# Side Chains at the Interface of a Minibinder and a BolA Protein

The target, a bacterial BolA family transcriptional regulator: MTAQSQATKTAIERKIKTDLDAIHVEVEDDSWKHAGHAGAVAGGGHFTLVVVSPKFEGLNPLDRRRLVFSILQSEMQGEIHALTVRTLSPSEWTP

The starting binder, an 89-residue minibinder: MKKAIKKILKLVEKVAEESEKYWEDEENDTFDKDSPMTKYVKKVVKKMIKEAKKSGDPKIKKALKILEDYLKKEGYFDNLVLQLLQILQ

Predicted starting complex, target first:
């Protein structure tokens, strides 16, 4: 994991935890799985994000994605080349 | 004009809802072009393309190019969702 990848991971964790009042956040850098993709050429990373947030309650999965994308807007333009996201409400989550 | 956009956004909603079923599938890798999730997404993208071709709306013409590129190249579903939301809303 590179220093830039770690910084991006930390930034995603902080922004999501704060802005969604998330009770759980997982961020994994999956760039190693996709080293031959365009992201490897452009320098952006591939991240998998799992977020459990009370703000997702009552929202469908598309609206939940809208919230995540709005929070990570700047990172999606550079540091995040590809994102895979799972969005759960606390009632949907089994720790 | 609005009708075609609404149909495409409804299809995006459907894929987003369905994606939760694949999260628990151990054989599914959302970055893999042959995964069950990727195959399903491509199927629905083809439906979106059919709807998009019925309209001359400039926003839908932009969306059509993005949808066609998704089928021709290795695509990432959540990136596709972001691009479509930016264009159609």
């Amino acid at each position: 994991m590179t220093a830039q990848s770690q910084a991006t991971k930390t930034a995603i964790e902080r922004k999501i935890k704060t802005d969604l009042d998330a009770i759980h956040v997982e961020v994994e850098d999956d760039s190693w799985k996709h080293a031959g993709h365009a992201g490897a050429v452009a320098g952006g990373g591939h991240f998998t994000l799992v977020v459990v947030s009370p703000k997702f309650e009552g929202l469908n999965p598309l609206d939940r994605r809208r919230l995540v994308f709005s929070i990570l807007q700047s990172e999606m333009q550079g540091e995040i080349h590809a994102l895979t996201v799972r969005t759960l409400s606390p009632s949907e989550w089994t720790p | 004009m609005k009708k075609a956009i609404k149909k495409i956004l409804k299809l995006v909603e459907k894929v987003a809802e369905e994606s939760e079923k694949y999260w628990e599938d151990e054989e599914n890798d959302t970055f893999d072009k042959d995964s069950p999730m990727t195959k399903y997404v491509k199927k629905v993208v083809k439906k979106m393309i059919k709807e998009a071709k019925k309209s001359g709306d400039p926003k839908i013409k932009k969306a059509l190019k993005i949808l066609e590129d998704y089928l021709k190249k290795e695509g990432y579903f959540d990136n596709l969702v972001l691009q479509l939301l930016q264009i159609l809303q």

The site spanned helices and strands of the target. Its helical side presented nonpolar P61, L62, F69 and M76 alongside R65 and R66, while the strands contributed H46, T48, V50 and the stretch from A82 to R86. The binder met this surface mainly with helices 1 and 4.

All structures and binding effects here were computed, and would need experiments to confirm them. Each candidate was made from the best design so far, the incumbent, and compared with it.

## 1. W23E

W23, in binder helix 1, lay across target strand residues T48, V50, T84, V85 and R86. Once W23E was in the sequence, predicted affinity was lower, and the starting design remained the incumbent.

Glutamate touched only target R86, and binder E20 traded its salt bridge with that arginine for one with target R65. A small, charged side chain probably could not replace the broad indole ring as a cover for the strands.

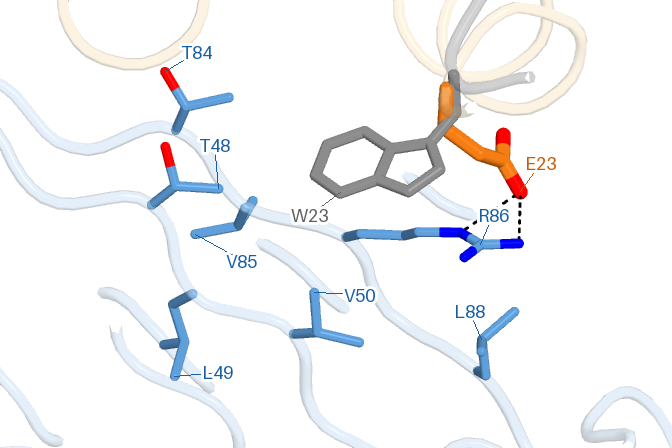
W23E with target T48, V50 and T84 to R86, showing the old side chain in gray, the new one in orange and target residues in blue. Only one of the repeated predictions is pictured each time, with dashes for its possible hydrogen bonds; only those that persist from model to model count as bonds in the text.

## 2. Q89L

The binder's C-terminal residue, Q89, formed a hydrogen bond with target R66. According to the prediction, Q89L made the binder worse at holding the target, and it was dropped.

Leucine still rested against R66, but its side chain could not accept a hydrogen bond, which likely explained the cost. Binder D78 also lost its packing against target R65.

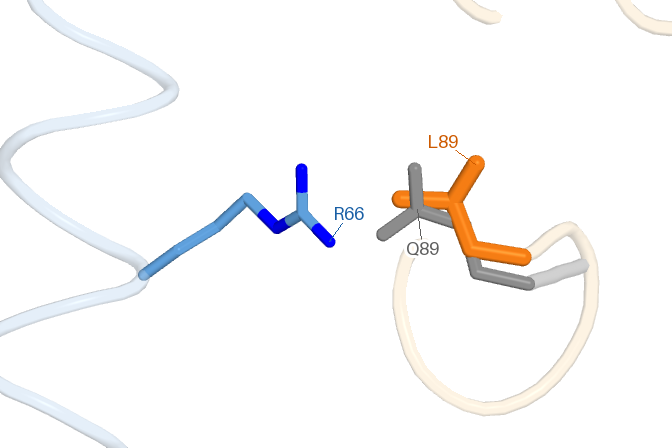
Q89L beside target R66.

## 3. E17D

E17, in binder helix 1, leaned on target P61. In a word, the prediction for E17D was neutral, so the incumbent stayed.

The shorter aspartate still reached P61, suggesting that this contact did not need glutamate's length. Other contacts shifted without evident net cost, including a switch of binder E20's salt bridge from target R86 to R65.

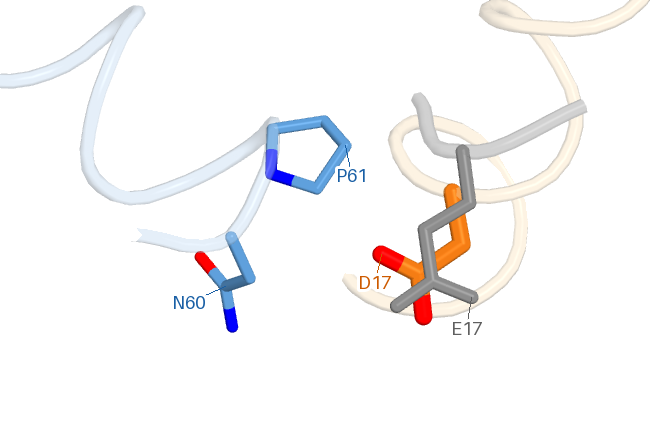
E17D near target N60 and P61.

## 4. D78Y

D78, in binder helix 4, packed against target R65 and V85, forming a salt bridge with the first and a hydrogen bond to the backbone of the second. The candidate carrying D78Y underperformed the incumbent in modelled binding and was set aside.

The binder adopted a different pose, with tyrosine against target R66. The bulky, neutral ring presumably could not reproduce the carboxylate's pairing with both an arginine and the backbone.

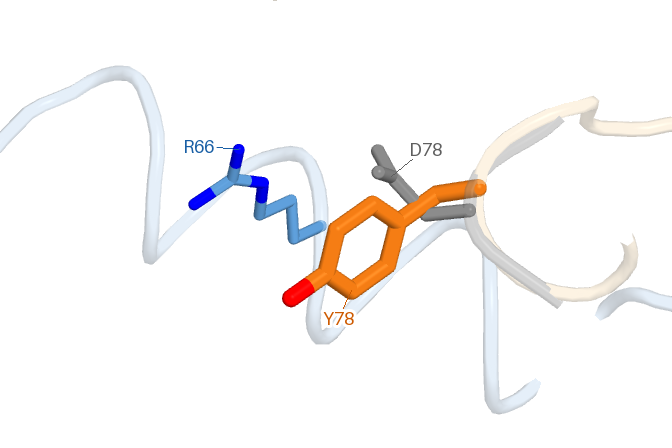
D78Y with target R66, the old binder superimposed on the new pose.

## 5. E13N

E13, in binder helix 1, sat against target L62. With E13N, the candidate was predicted to be a better binder, and it became the incumbent.

Asparagine touched target N60 and L62 and hydrogen-bonded to the L62 backbone. Binder L9 gained contact with L62 as binder V12 and A16 lost theirs; binder E20 added packing on target R86, while binder S19 lost its hydrogen bond to target R65. The short amide seemed well placed to engage the main chain, although the surrounding adjustments may also have contributed.

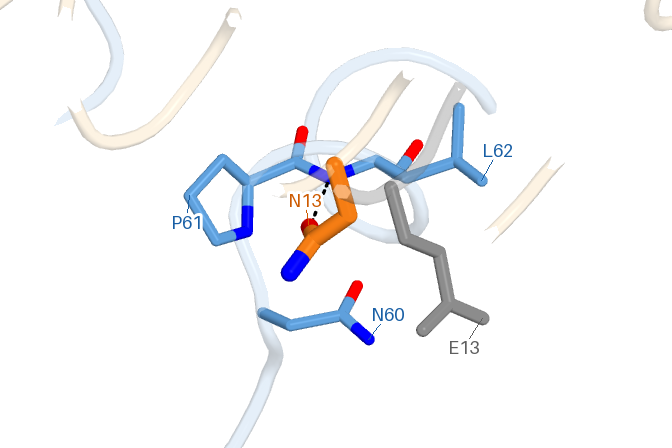
E13N alongside target N60, P61 and L62.

## 6. L82Y

L82, in binder helix 4, made nonpolar contacts with target F69 and M76. The computed consequence of L82Y was strengthened binding, and the mutation joined E13N in the incumbent.

Tyrosine kept both contacts and also reached target Q73, packing against it and forming a hydrogen bond. Its ring probably did leucine's hydrophobic work while its hydroxyl offered a polar link, apparently outweighing a lost hydrogen bond between binder Y76 and target H37.

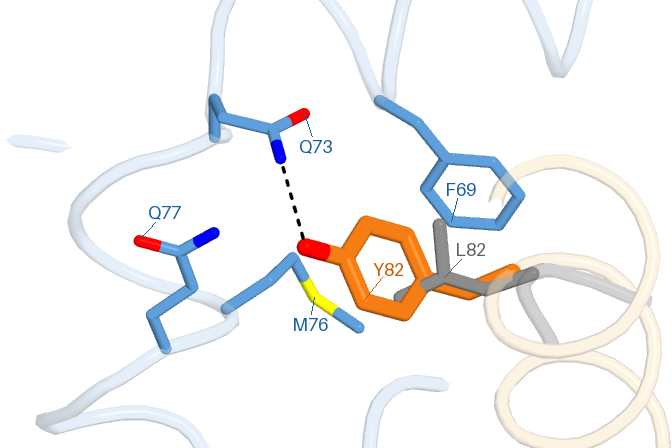
L82Y among target F69, Q73, M76 and Q77.

## 7. E20R

E20, in binder helix 1, lay against target R86 and formed a salt bridge with it. Once E20R was introduced, predicted affinity was far lower, and the mutation was discarded.

The binder docked differently, with the new arginine only grazing target L62 and R66. Reversing the charge likely turned attraction into repulsion on this arginine-rich surface.

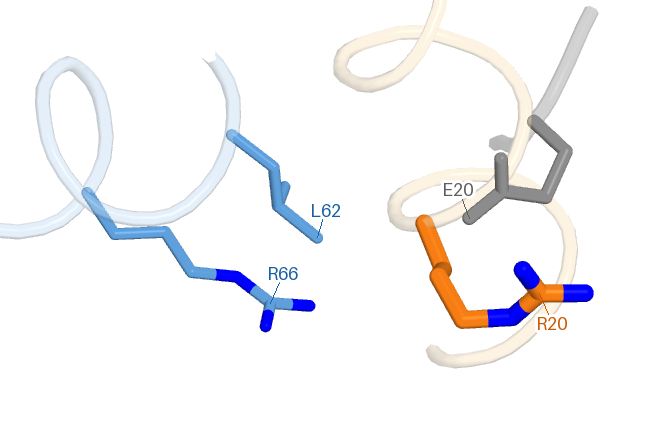
E20R with target L62 and R66, the old binder overlaid on the new pose.

## 8. E17I

Binder E17 still rested on target P61. According to the prediction, E17I made the binder no better or worse at holding the target, and glutamate was retained.

Isoleucine met the same proline. A branched hydrocarbon might seem a natural partner for that ring, but apparently offered no more than glutamate's own methylene groups.

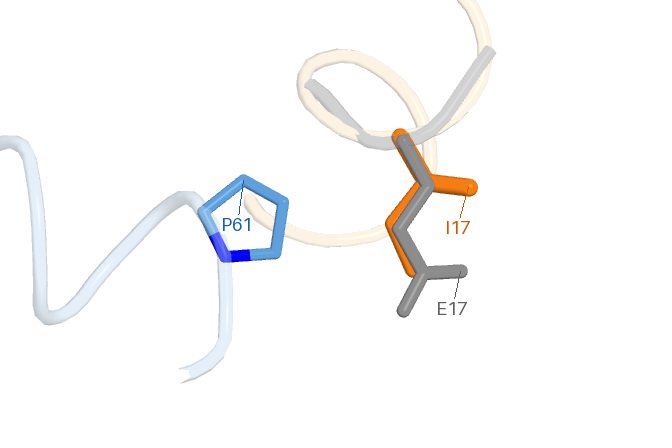
E17I next to target P61.

## 9. V12A

In the incumbent, V12 of binder helix 1 only brushed target L62. The computed effect of V12A was, in a word, neutral, and the incumbent stood.

Alanine made similarly faint contact, so valine's extra methyl groups had probably added little to the interface.

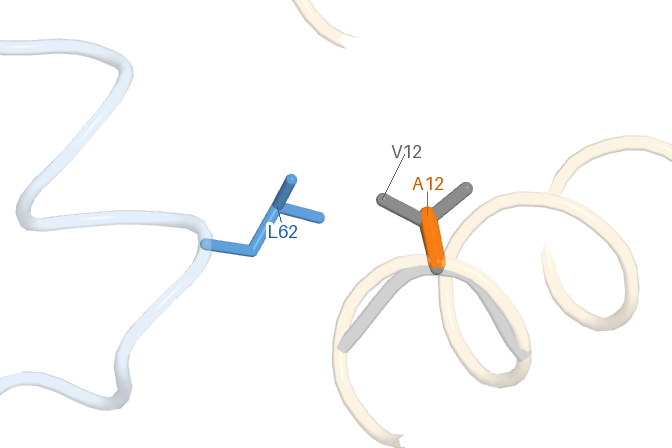
V12A near target L62.

## 10. E27G

E27, in the binder loop after helix 1, had no persistent contact with the target. The candidate carrying E27G fell far short of the incumbent in predicted binding and was rejected.

Glycine had no lasting target partner either, yet the binder's pose changed. The contacts did not explain this result. A more flexible loop or the loss of a negative charge might have been responsible.

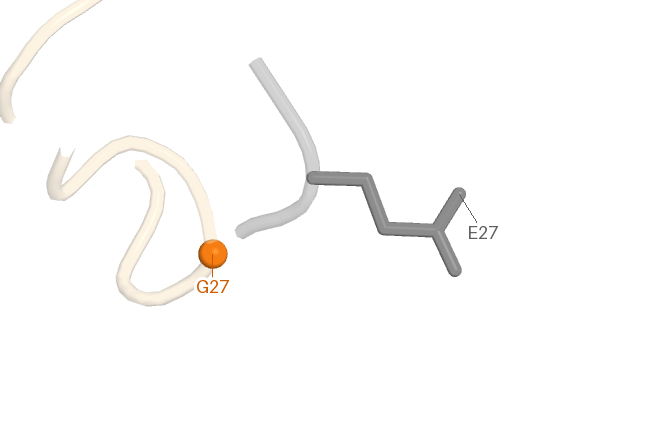
E27G with the old binder aligned to the new pose and no target residue near enough to draw.

## 11. E20K

This mutation put lysine in place of binder E20, which packed and paired with target R86. With E20K, the candidate was expected to be a much poorer binder than the incumbent, which kept its place.

The pose changed, the salt bridge disappeared, and lysine scarcely reached target R66. Since arginine had fared similarly, swapping negative charge for positive was a likelier cause than either side chain's shape.

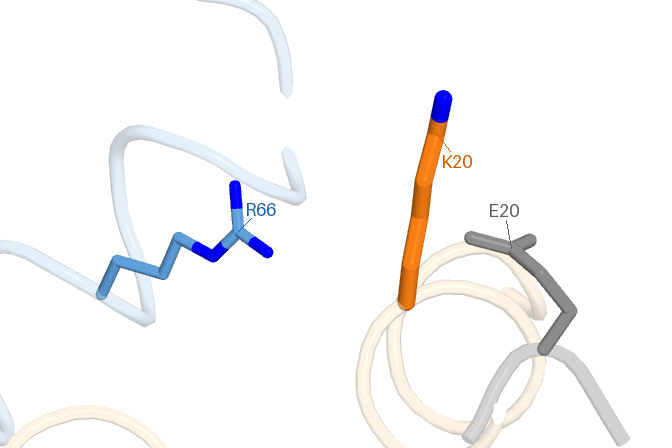
E20K with target R66, the old binder superimposed on the new pose.

## 12. D78Q

In the incumbent, binder D78 formed a salt bridge with target R65, touched target T84 and V85, and hydrogen-bonded to the V85 backbone. The modelled consequence of D78Q was greatly weakened binding, so aspartate stayed.

Glutamine lay against target L83 and T84 but made neither polar link, and neighboring binder N79 lost its hydrogen bond to the L83 backbone. Together with D78Y, this suggested that the position needed a compact, negatively charged group, with polarity alone being insufficient.

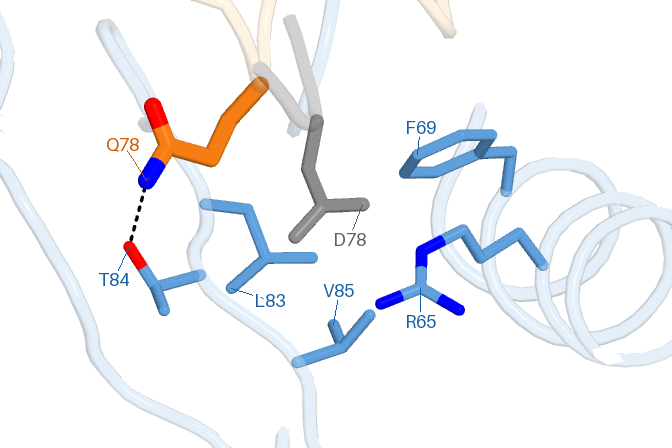
D78Q amid target R65, F69, L83, T84 and V85.

## 13. Y82R

Binder Y82 nestled against target F69, Q73 and M76, with a hydrogen bond to Q73. Once Y82R was in place, computed affinity dropped sharply, and tyrosine was kept.

In the altered pose, arginine made only glancing contact with target S70 and Q73. Both leucine and tyrosine had covered F69 and M76, so this nonpolar target patch probably had little tolerance for a flexible, charged substitute.

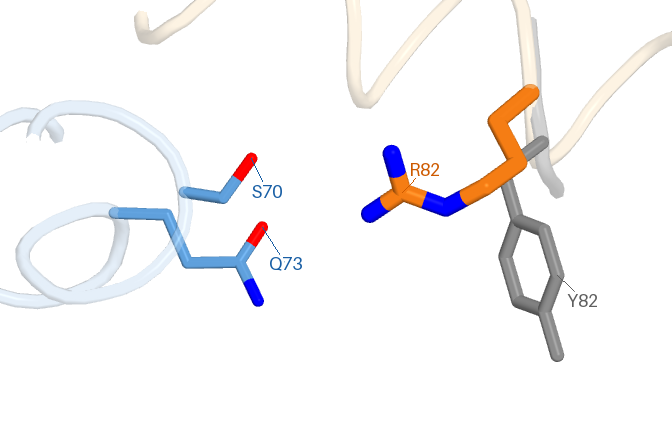
Y82R with target S70 and Q73, the old binder overlaid on the new pose.

## 14. T30L

Binder loop residue T30 had hydrogen-bonded to target T84 in the starting design but had no stable partner in the incumbent. By the prediction, T30L left the binder's hold on the target about the same, and it was not adopted.

Leucine just skimmed T84, probably burying too little surface to matter.

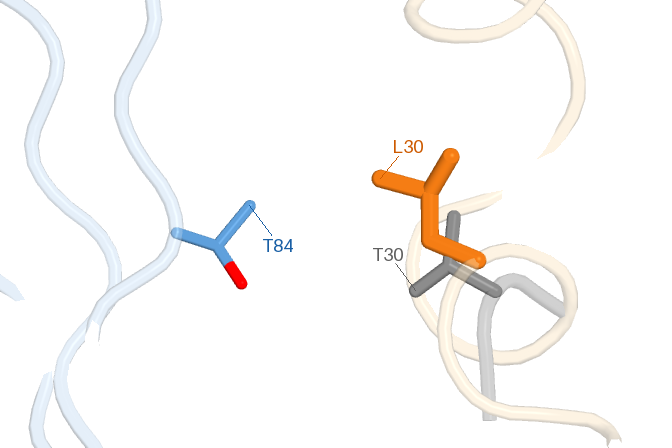
T30L near target T84.

## 15. Q89E

Binder Q89 still shared a hydrogen bond with target R66. The candidate carrying Q89E roughly matched the incumbent in modelled binding and did not replace it.

Glutamate formed a salt bridge with R66, while binder E20 lost its packing on target R86. Given the cost of leucine here, a hydrogen-bond acceptor seemed to be what counted. A full charge may have added little at a mobile chain end.

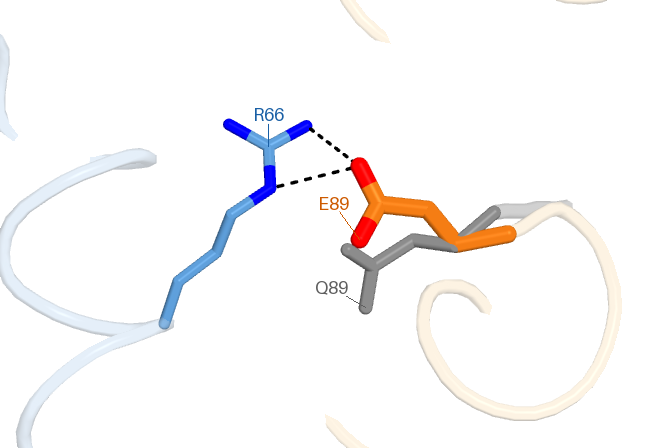
Q89E beside target R66.

## 16. E24D

E24, a turn beyond E20 in binder helix 1, also formed a salt bridge with target R86. With E24D, the candidate was predicted to be on par with the incumbent, which remained.

Aspartate preserved the bridge, suggesting that the pairing could accommodate an acid one methylene shorter.

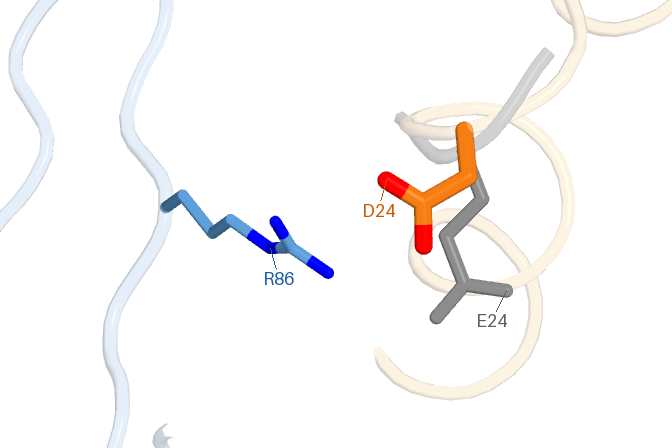
E24D next to target R86.

## 17. E17L

Here leucine replaced binder E17, which touched target P61. The computed consequence of E17L was essentially preserved binding, and the incumbent was unchanged.

Leucine met the proline, as glutamate, aspartate and isoleucine had. The contact appeared indifferent to charge and to modest differences in shape.

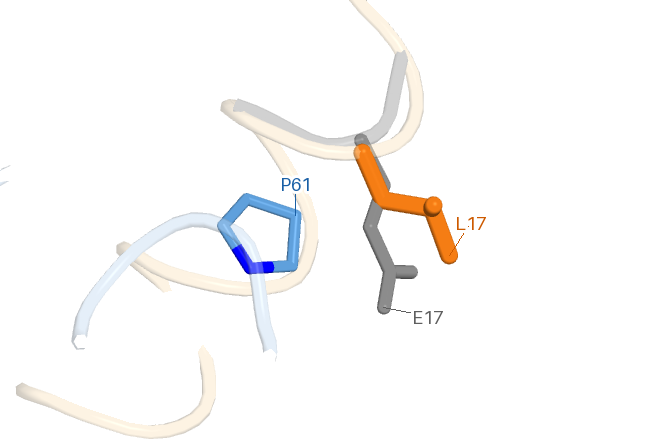
E17L alongside target P61.

## 18. F31M

In the incumbent, binder loop residue F31 rested against target H34 and H46. Once F31M was in the sequence, predicted affinity was about the same, and the mutation was not carried forward.

Methionine kept target H34 and exchanged H46 for H37. A flexible nonpolar chain apparently served as well as an aromatic ring among these histidines.

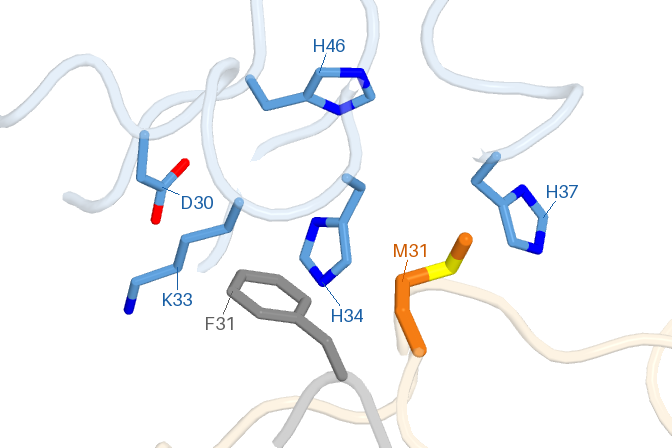
F31M among target D30, K33, H34, H37 and H46.

## The resulting design

The best design overall carried E13N/L82Y. It was predicted to bind far better than the starting design, and its interface was modelled with confidence.

Its sequence: MKKAIKKILKLVNKVAEESEKYWEDEENDTFDKDSPMTKYVKKVVKKMIKEAKKSGDPKIKKALKILEDYLKKEGYFDNLVYQLLQILQ

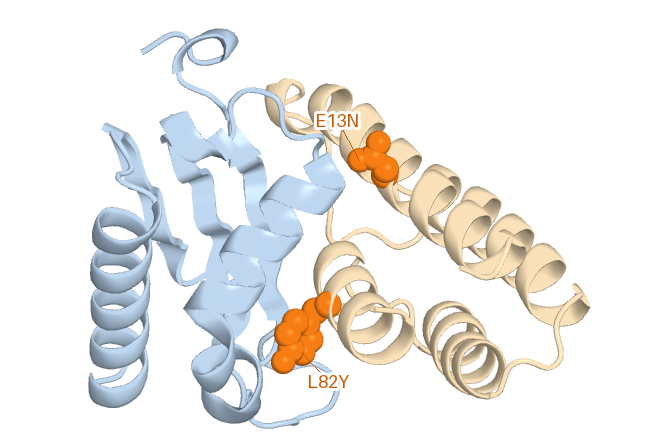
The whole final complex, with the target in pale blue, the binder in pale orange, and the changed binder side chains N13 and Y82 as orange spheres.

## What this target wants from a binder

The predictions favored acids facing the target's arginines: a compact aspartate at binder position 78 for target R65 and the V85 backbone, and glutamate at binder position 20, with either acid at 24, for target R86. At binder position 89, either glutamine or glutamate suited target R66.

They also favored broad packing combined with well-placed hydrogen bonds. Binder W23 covered the target's strands, binder Y82 covered target F69 and M76 while bonding to Q73, and binder N13 engaged the backbone of target L62. Binder positions 12, 17, 30 and 31 tolerated the mutations tried, without predicted gain.

The changes most strongly disfavored in the binder were positive charge at 20 or 82, glutamine at 78, and glycine at 27, even though that loop position had no lasting target contact. The predictions also argued against a bulky ring at 78, replacing the tryptophan at 23 with an acid, and a nonpolar side chain at 89.